# Shaping a nanobody for an oak S-protein homolog

The target is an S-protein homolog from Quercus rubra.

Target sequence: MRPFNRLASMLLLSVIATCEALNITPPEVRITIINDLLNPMPIIVHCSSPAKDFGAFAIPKLGKLPFSFQPIPLLSEDVNCSVEWTGQTHNFDFYIYKRDKDRGSICCSWTVREDGPCVQVDQFGSTCYTWT

Starting nanobody, numbered sequentially along its chain: QVQLQESGGGLVQAGGSLRLSCKASGITISELVVTWYRQAPGKERELVALIEIDDDPYTVDSVKGRFTISRDNVQNTVYLEMNNLKPEDTAVYYCNAQDDDEAEQYWGQGTQVTVSS

Predicted complex (target, then binder):
């Protein structure tokens, strides 16, 4: 039995019950991961947050994976991900509360290339990052 | 309504072979990317193989040379041919289908594969 996981589960249940009693629904955050490798091949993305493991998914060549969750306000959730393709393993946090909280509920479209992901944050431009 | 049904799992001795099927109804399989995942007890789900809309296959390194993915458009079915099975291949195998331009994904219920030593 893992006591730490039970405590986290109890805190999550308590927050959910409080939101239900106050008739408040936490806002949904939506991200999309787009496979734009210049050498087209599938990528495998595995994401998790402190609240849950979202699982591993293959994104086919030139495909995309939409991804939604409701951040729990007191947990400042970051979504940590691994990205794999043939011969390569990389990491990147496709959602960091401190970085992304002000981008609205339809944050963010991430385009993945070999050198790193880029995010489109408005109609005009994008910001590119290196793998971590 | 779209449904995927896996079949062909079972108990097999190490070194044996199985062929899994993922039959689609309510949608045309030739327009989808189909992916096989597996999940062993106490482990996270992992990718095994996928077949692209243009029939380009991909298999992960741990099964390369042993597993082959293929598509039969007449039967509206994708197959996973598994050869030289090992006890570490024991898992529930799930098929997943998606359009490469859309967010929608469809999942089967899974089929158990058990490889005895």

All structures and binding outcomes here are computed, not measured.

## CDR2 and CDR3 around target P42 and P60

Problem 1. True or false: D54→E with Q98→Y strengthens the nanobody's predicted binding.

Solution. False; predicted binding gets much weaker. In the starting binder, D54 in CDR2 forms a salt bridge with target K61, and Q98 in CDR3 rests against target P60. Both substitutions add size, but the variant cannot be placed reliably on the target, so the cause is unclear. The starting sequence remains the working design.

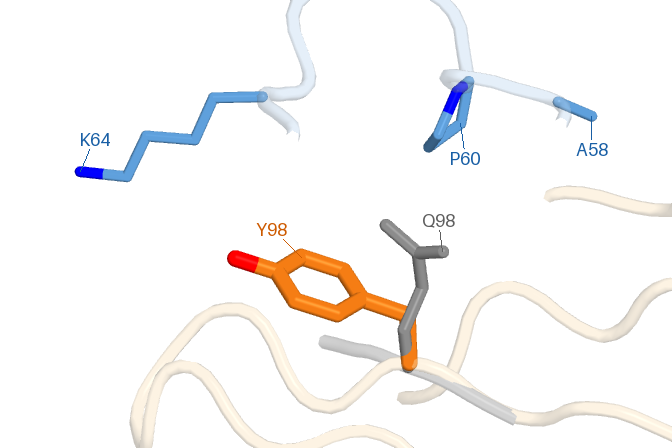
Q98→Y overlaid on the earlier pose, with the old side chain gray, the new one orange, and target A58, P60 and K64 blue. The close-ups each come from a single predicted structure, whose polar contacts are dashed; the description keeps to bonds found in a majority of the models.

Problem 2. Is binding impaired by D100→Q with Q105→M, both in CDR3?

Solution. Not at all; it is predicted to improve. Binder D100 only grazes target P60, G63 and K64, whereas the longer, neutral glutamine settles against P60. Methionine keeps position 105 against target F57. Either substitution could be responsible, and both enter the working design.

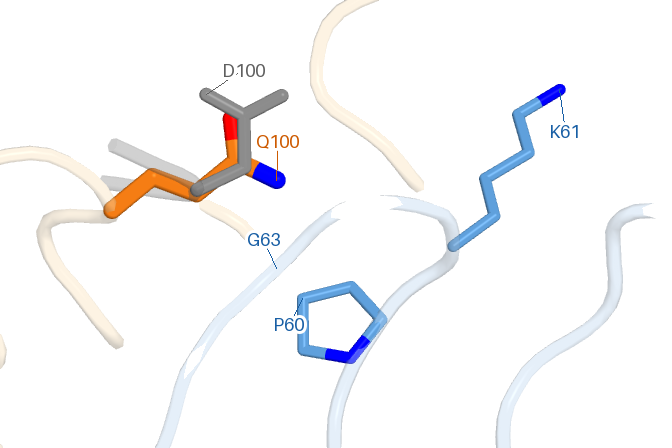
D100→Q beside target P60, K61 and G63.

Problem 3. Would Y58→W in CDR2 be considered an affinity-maturing change?

Solution. Yes, it matures predicted affinity. Both rings lie against target P42, but tryptophan's broader face probably covers the proline better. Binder framework residue L47 also reaches that proline, while binder V33 leaves target P60. The tryptophan is carried forward.

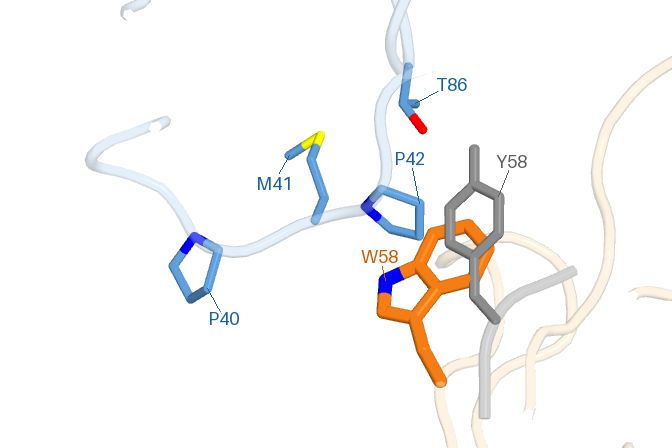
Y58→W with target P40, M41, P42 and T86.

Problem 4. Does Q100→E with D101→E in CDR3 raise, lower or preserve binding?

Solution. It lowers predicted binding sharply. In the working design, binder Q100 now hydrogen-bonds to the backbone of target A58; glutamate merely skims target P60, G63 and K64. Binder position 101 loses its faint touch on target P66.

The binder also shifts, gaining contacts through V33, Y37 and L47 while its Q98 lets go of target F57 and A58. That rearrangement may be the cost. Neither substitution is kept.

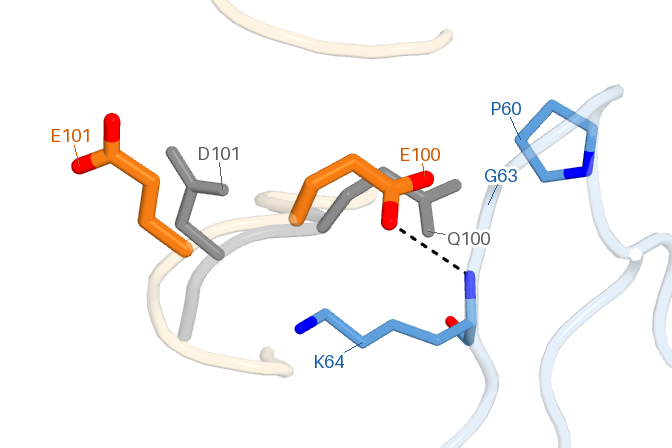
Q100→E and D101→E near target P60, G63 and K64, with the old binder overlaid on the new pose.

Problem 5. Can a variant with E52→I in CDR2 and E104→F in CDR3 out-bind the working design?

Solution. No, it is predicted to fall far short. Isoleucine meets target P60 as glutamate did, and position 104 still only brushes target F57, so the added hydrophobic surface seems to buy nothing. Binder L50 loses contact with target P60, though that hardly explains so large a drop. The pair is discarded.

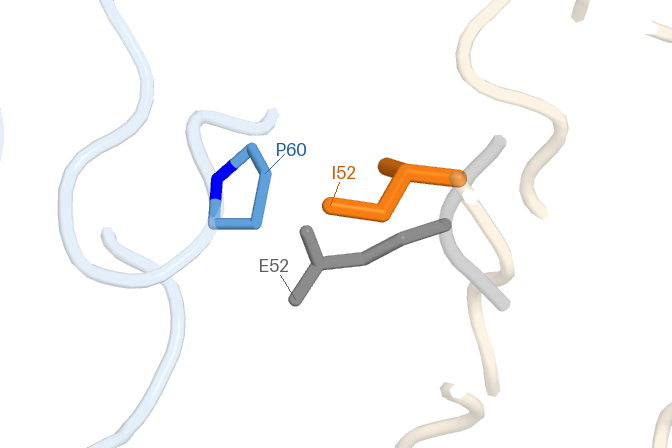
E52→I next to target P60.

Problem 6. L50→V in CDR2, together with E104→A, would impair recognition of the target. True?

Solution. True, predicted recognition suffers badly. Binder L50 spans target P42 and P60, while binder E104 has little contact with target F57. Valine may be too short to bridge the prolines, but the variant has no trustworthy placement to confirm this or separate the substitutions. The working design stands.

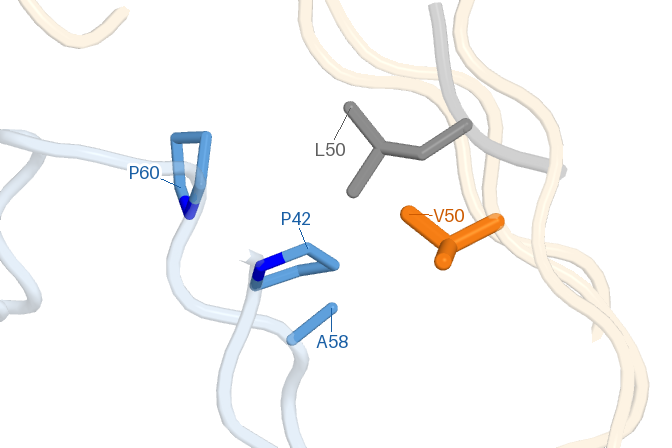
L50→V among target P42, A58 and P60.

## CDR3 and the strands carrying target F57 and F67

Problem 7. True or false: E52→S with M105→R strengthens binding.

Solution. False; predicted binding is essentially unchanged. Serine maintains the contact with target P60. Binder M105 lies along target G55, A56 and F57, whereas arginine reaches target F57 and L65 and hydrogen-bonds to the backbone of P66.

The pose moves, and at target A58, new contacts from binder Y37 and L47 replace some from Q98 and Q100. Gains and losses plausibly cancel, and the pair is not adopted.

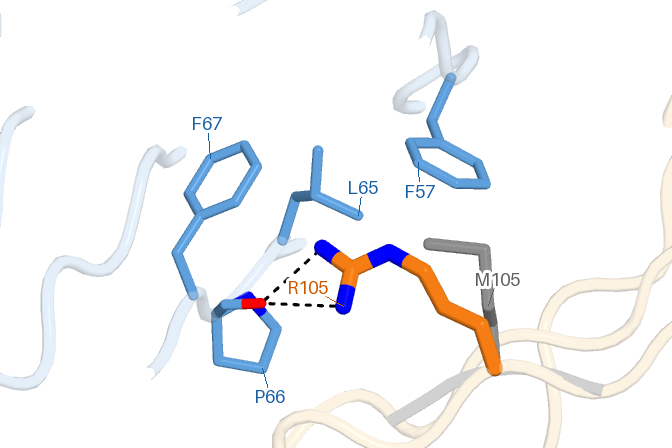
M105→R with target F57, L65, P66 and F67, with the old binder superposed on the new pose.

Problem 8. Is binding impaired by L50→K with A103→F in CDR3?

Solution. Yes, severely, in the prediction. Lysine puts a charge where binder L50 touches target P42 and P60, and phenylalanine adds bulk where binder A103 meets target F67. Either could be disruptive, but no reliable bound structure emerges to show how. Both are dropped.

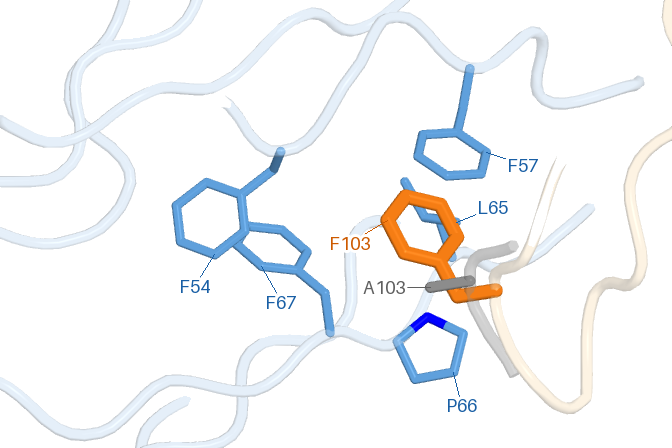
A103→F laid onto the earlier pose, near target F54, F57, L65, P66 and F67.

Problem 9. Would W58→V with A103→F count as affinity maturation?

Solution. No, it greatly erodes predicted affinity. Valine still touches target P42 but offers much less surface than tryptophan. Binder F103 lies against target K64 and P66 instead of F67, and target A58 loses its packing with binder Q98 and its hydrogen bond with Q100. A103→F is common to this step and the previous one, which makes it suspect without isolating it. Neither substitution stays.

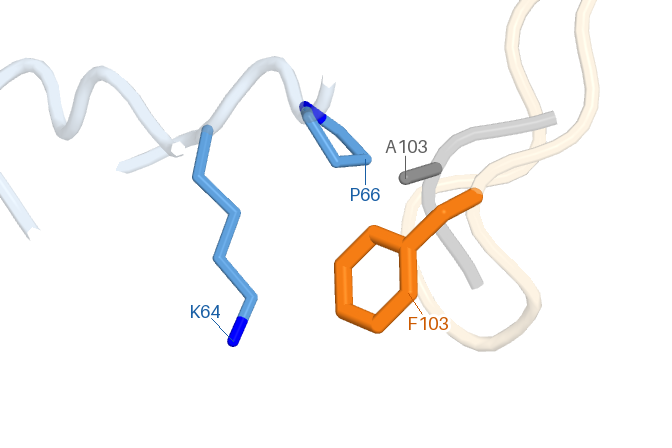
A103→F beside target K64 and P66, with the old binder overlaid on the new pose.

Problem 10. Does T35→L in CDR1 with Q98→W raise, lower or preserve binding?

Solution. It lowers computed binding steeply. Binder position 35 only grazes target A58 with either side chain. Binder Q98, however, nestles against target F57 and A58 and hydrogen-bonds to the latter's backbone; tryptophan instead lies on target P60, K64 and L65.

The binder shifts, gaining hydrogen bonds through framework Y37 and R45 but losing contacts through L50, E52 and Q100. A slim amide probably fits this strand better than a bulky ring, although the leucine may also contribute. The working design is unchanged.

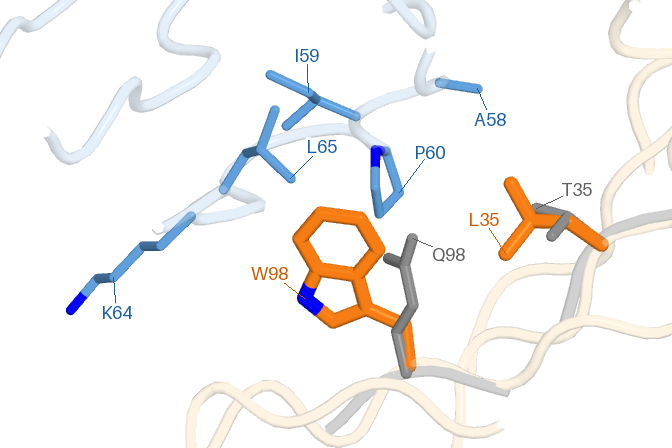
Q98→W and T35→L with target A58, I59, P60, K64 and L65, with the old binder laid onto the new pose.

## Along the backbone of target A56 to A58

Problem 11. Can the variant with E52→S and M105→Q out-bind the working design?

Solution. Yes, it is predicted to. Serine stays against target P60. Glutamine, the original residue at 105, keeps methionine's contact with target F57 and adds a hydrogen bond to the backbone of A56. Binder V33 regains target P60, and binder W58 extends to target M41.

This variant differs from that of step 7 only at 105, so alongside S52, glutamine outperforms arginine, perhaps because it bonds to the strand without moving the binder. Both substitutions join the working design.

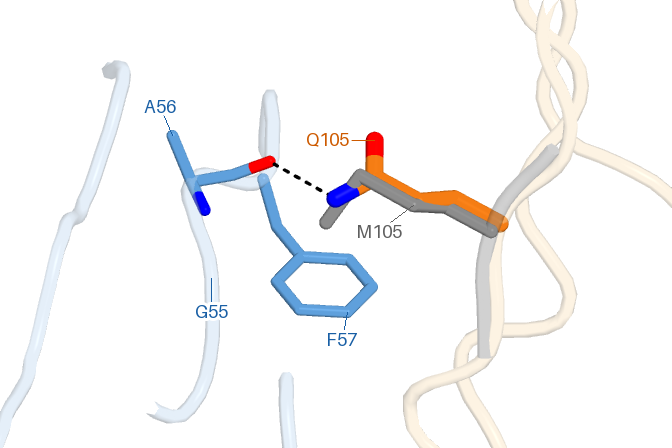
M105→Q alongside target G55, A56 and F57.

Problem 12. Q100→E alone would impair recognition of the target. True?

Solution. Not true; predicted recognition stays steady. Glutamate gives up the hydrogen bond to target A58 and only skims P60, G63, K64 and P66, while binder L50 slips off target P42. That bond therefore looks dispensable here. This hints that D101→E mattered in step 4, though the surrounding sequence differs. The binder keeps Q100.

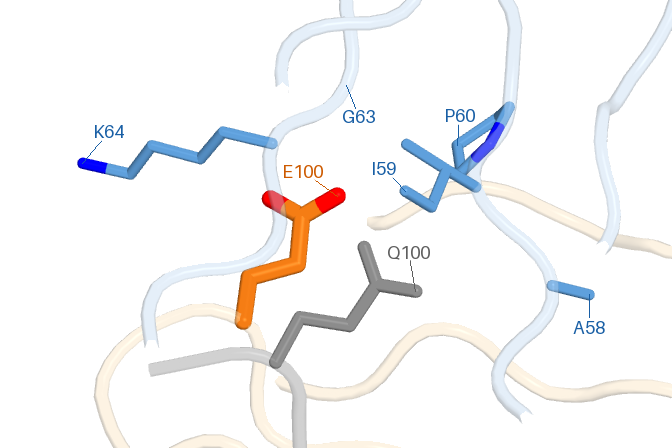
Q100→E near target A58, I59, P60, G63 and K64.

Problem 13. True or false: Q100→E with A103→P strengthens binding.

Solution. False; modelled binding hardly moves. Glutamate again loses the bond to target A58. Binder A103 now only brushes the target, whereas proline fits against target F57 and F67, and binder D101 gains a salt bridge with target K64. The extra contacts bring no clear benefit, and the pair is set aside.

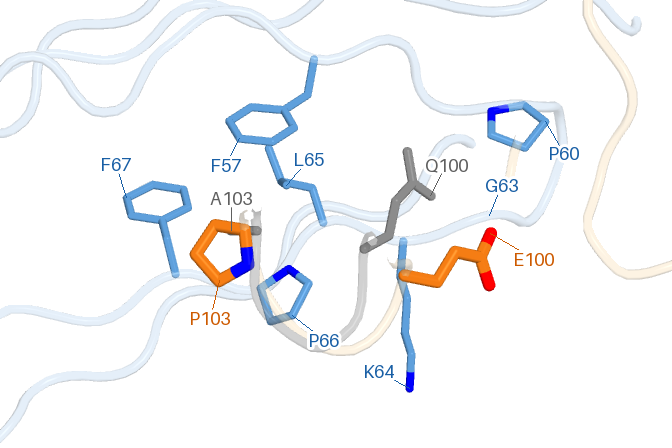
Q100→E and A103→P with target F57, P60, G63, K64, L65, P66 and F67.

Problem 14. Is binding impaired by Q105→Y?

Solution. Yes, predicted binding is impaired. Tyrosine retains target F57 and adds L65, but trades the backbone hydrogen bond at target A56 for one at P66. The pose shifts, and despite new contacts elsewhere, binder W58 leaves target M41 while binder Q98 and Q100 lose contacts with target A58. The large ring seems to draw the binder into a less favorable position, so Q105 stays.

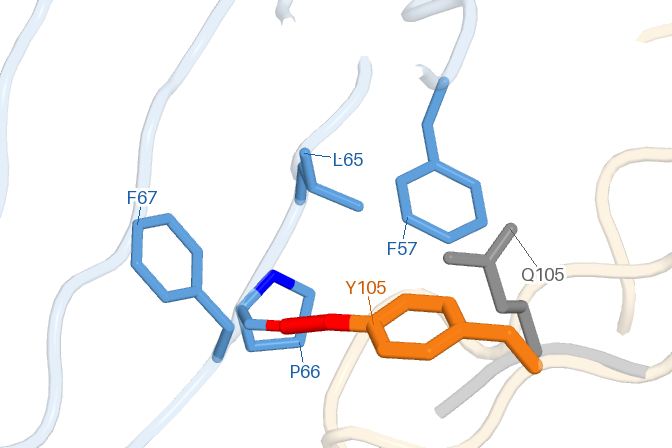
Q105→Y near target F57, L65, P66 and F67, with the old binder superposed on the new pose.

Problem 15. Would Q100→E with E104→L be an affinity-maturing change?

Solution. No, predicted affinity stays flat. Binder E100 again forgoes the bond to target A58, and leucine at 104 grazes target F57 just as glutamate did. Binder A103 gains contact with target F57 while binder L47 loses target I44, apparently an even trade. Neither substitution is kept.

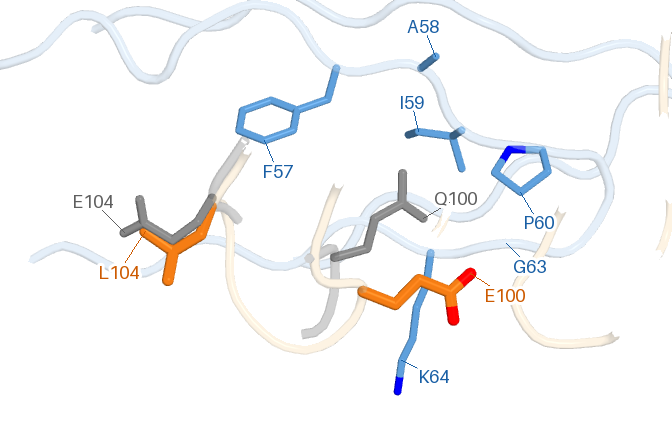
Q100→E and E104→L with target F57, A58, I59, P60, G63 and K64.

## The whole interface

The best design comes from step 11 and differs from the start by E52→S, Y58→W and D100→Q. It is predicted to bind far better than the starting nanobody, with a confidently modelled interface.

Final sequence: QVQLQESGGGLVQAGGSLRLSCKASGITISELVVTWYRQAPGKERELVALISIDDDPWTVDSVKGRFTISRDNVQNTVYLEMNNLKPEDTAVYYCNAQDQDEAEQYWGQGTQVTVSS

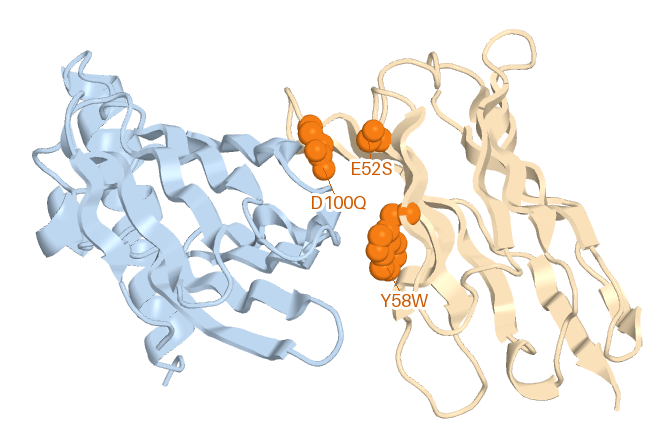
The final complex, with the target pale blue, the binder pale orange, and side chains that differ from the start as orange spheres.

The predictions favor a binder that covers the target's exposed prolines with mostly nonpolar side chains. Tryptophan at binder position 58, the only substitution to help on its own, covers target M41 and P42. Binder L47 meets target P42 and I44, binder L50 bridges target P42 and P60, and binder V33 and the small S52 also touch that second proline.

Along target A56 to A58, the predictions favor glutamines at binder positions 98 and 105, which can lean on target F57 while hydrogen-bonding to the backbone. Binder position 100 is more forgiving, accepting glutamine or glutamate in the final design.

They disfavor tyrosine at binder position 105. On the weaker evidence of paired substitutions, they also argue against aromatic rings at 98 or 103 and against shortening or charging L50, and they show no reward for a hydrophobic side chain at 104.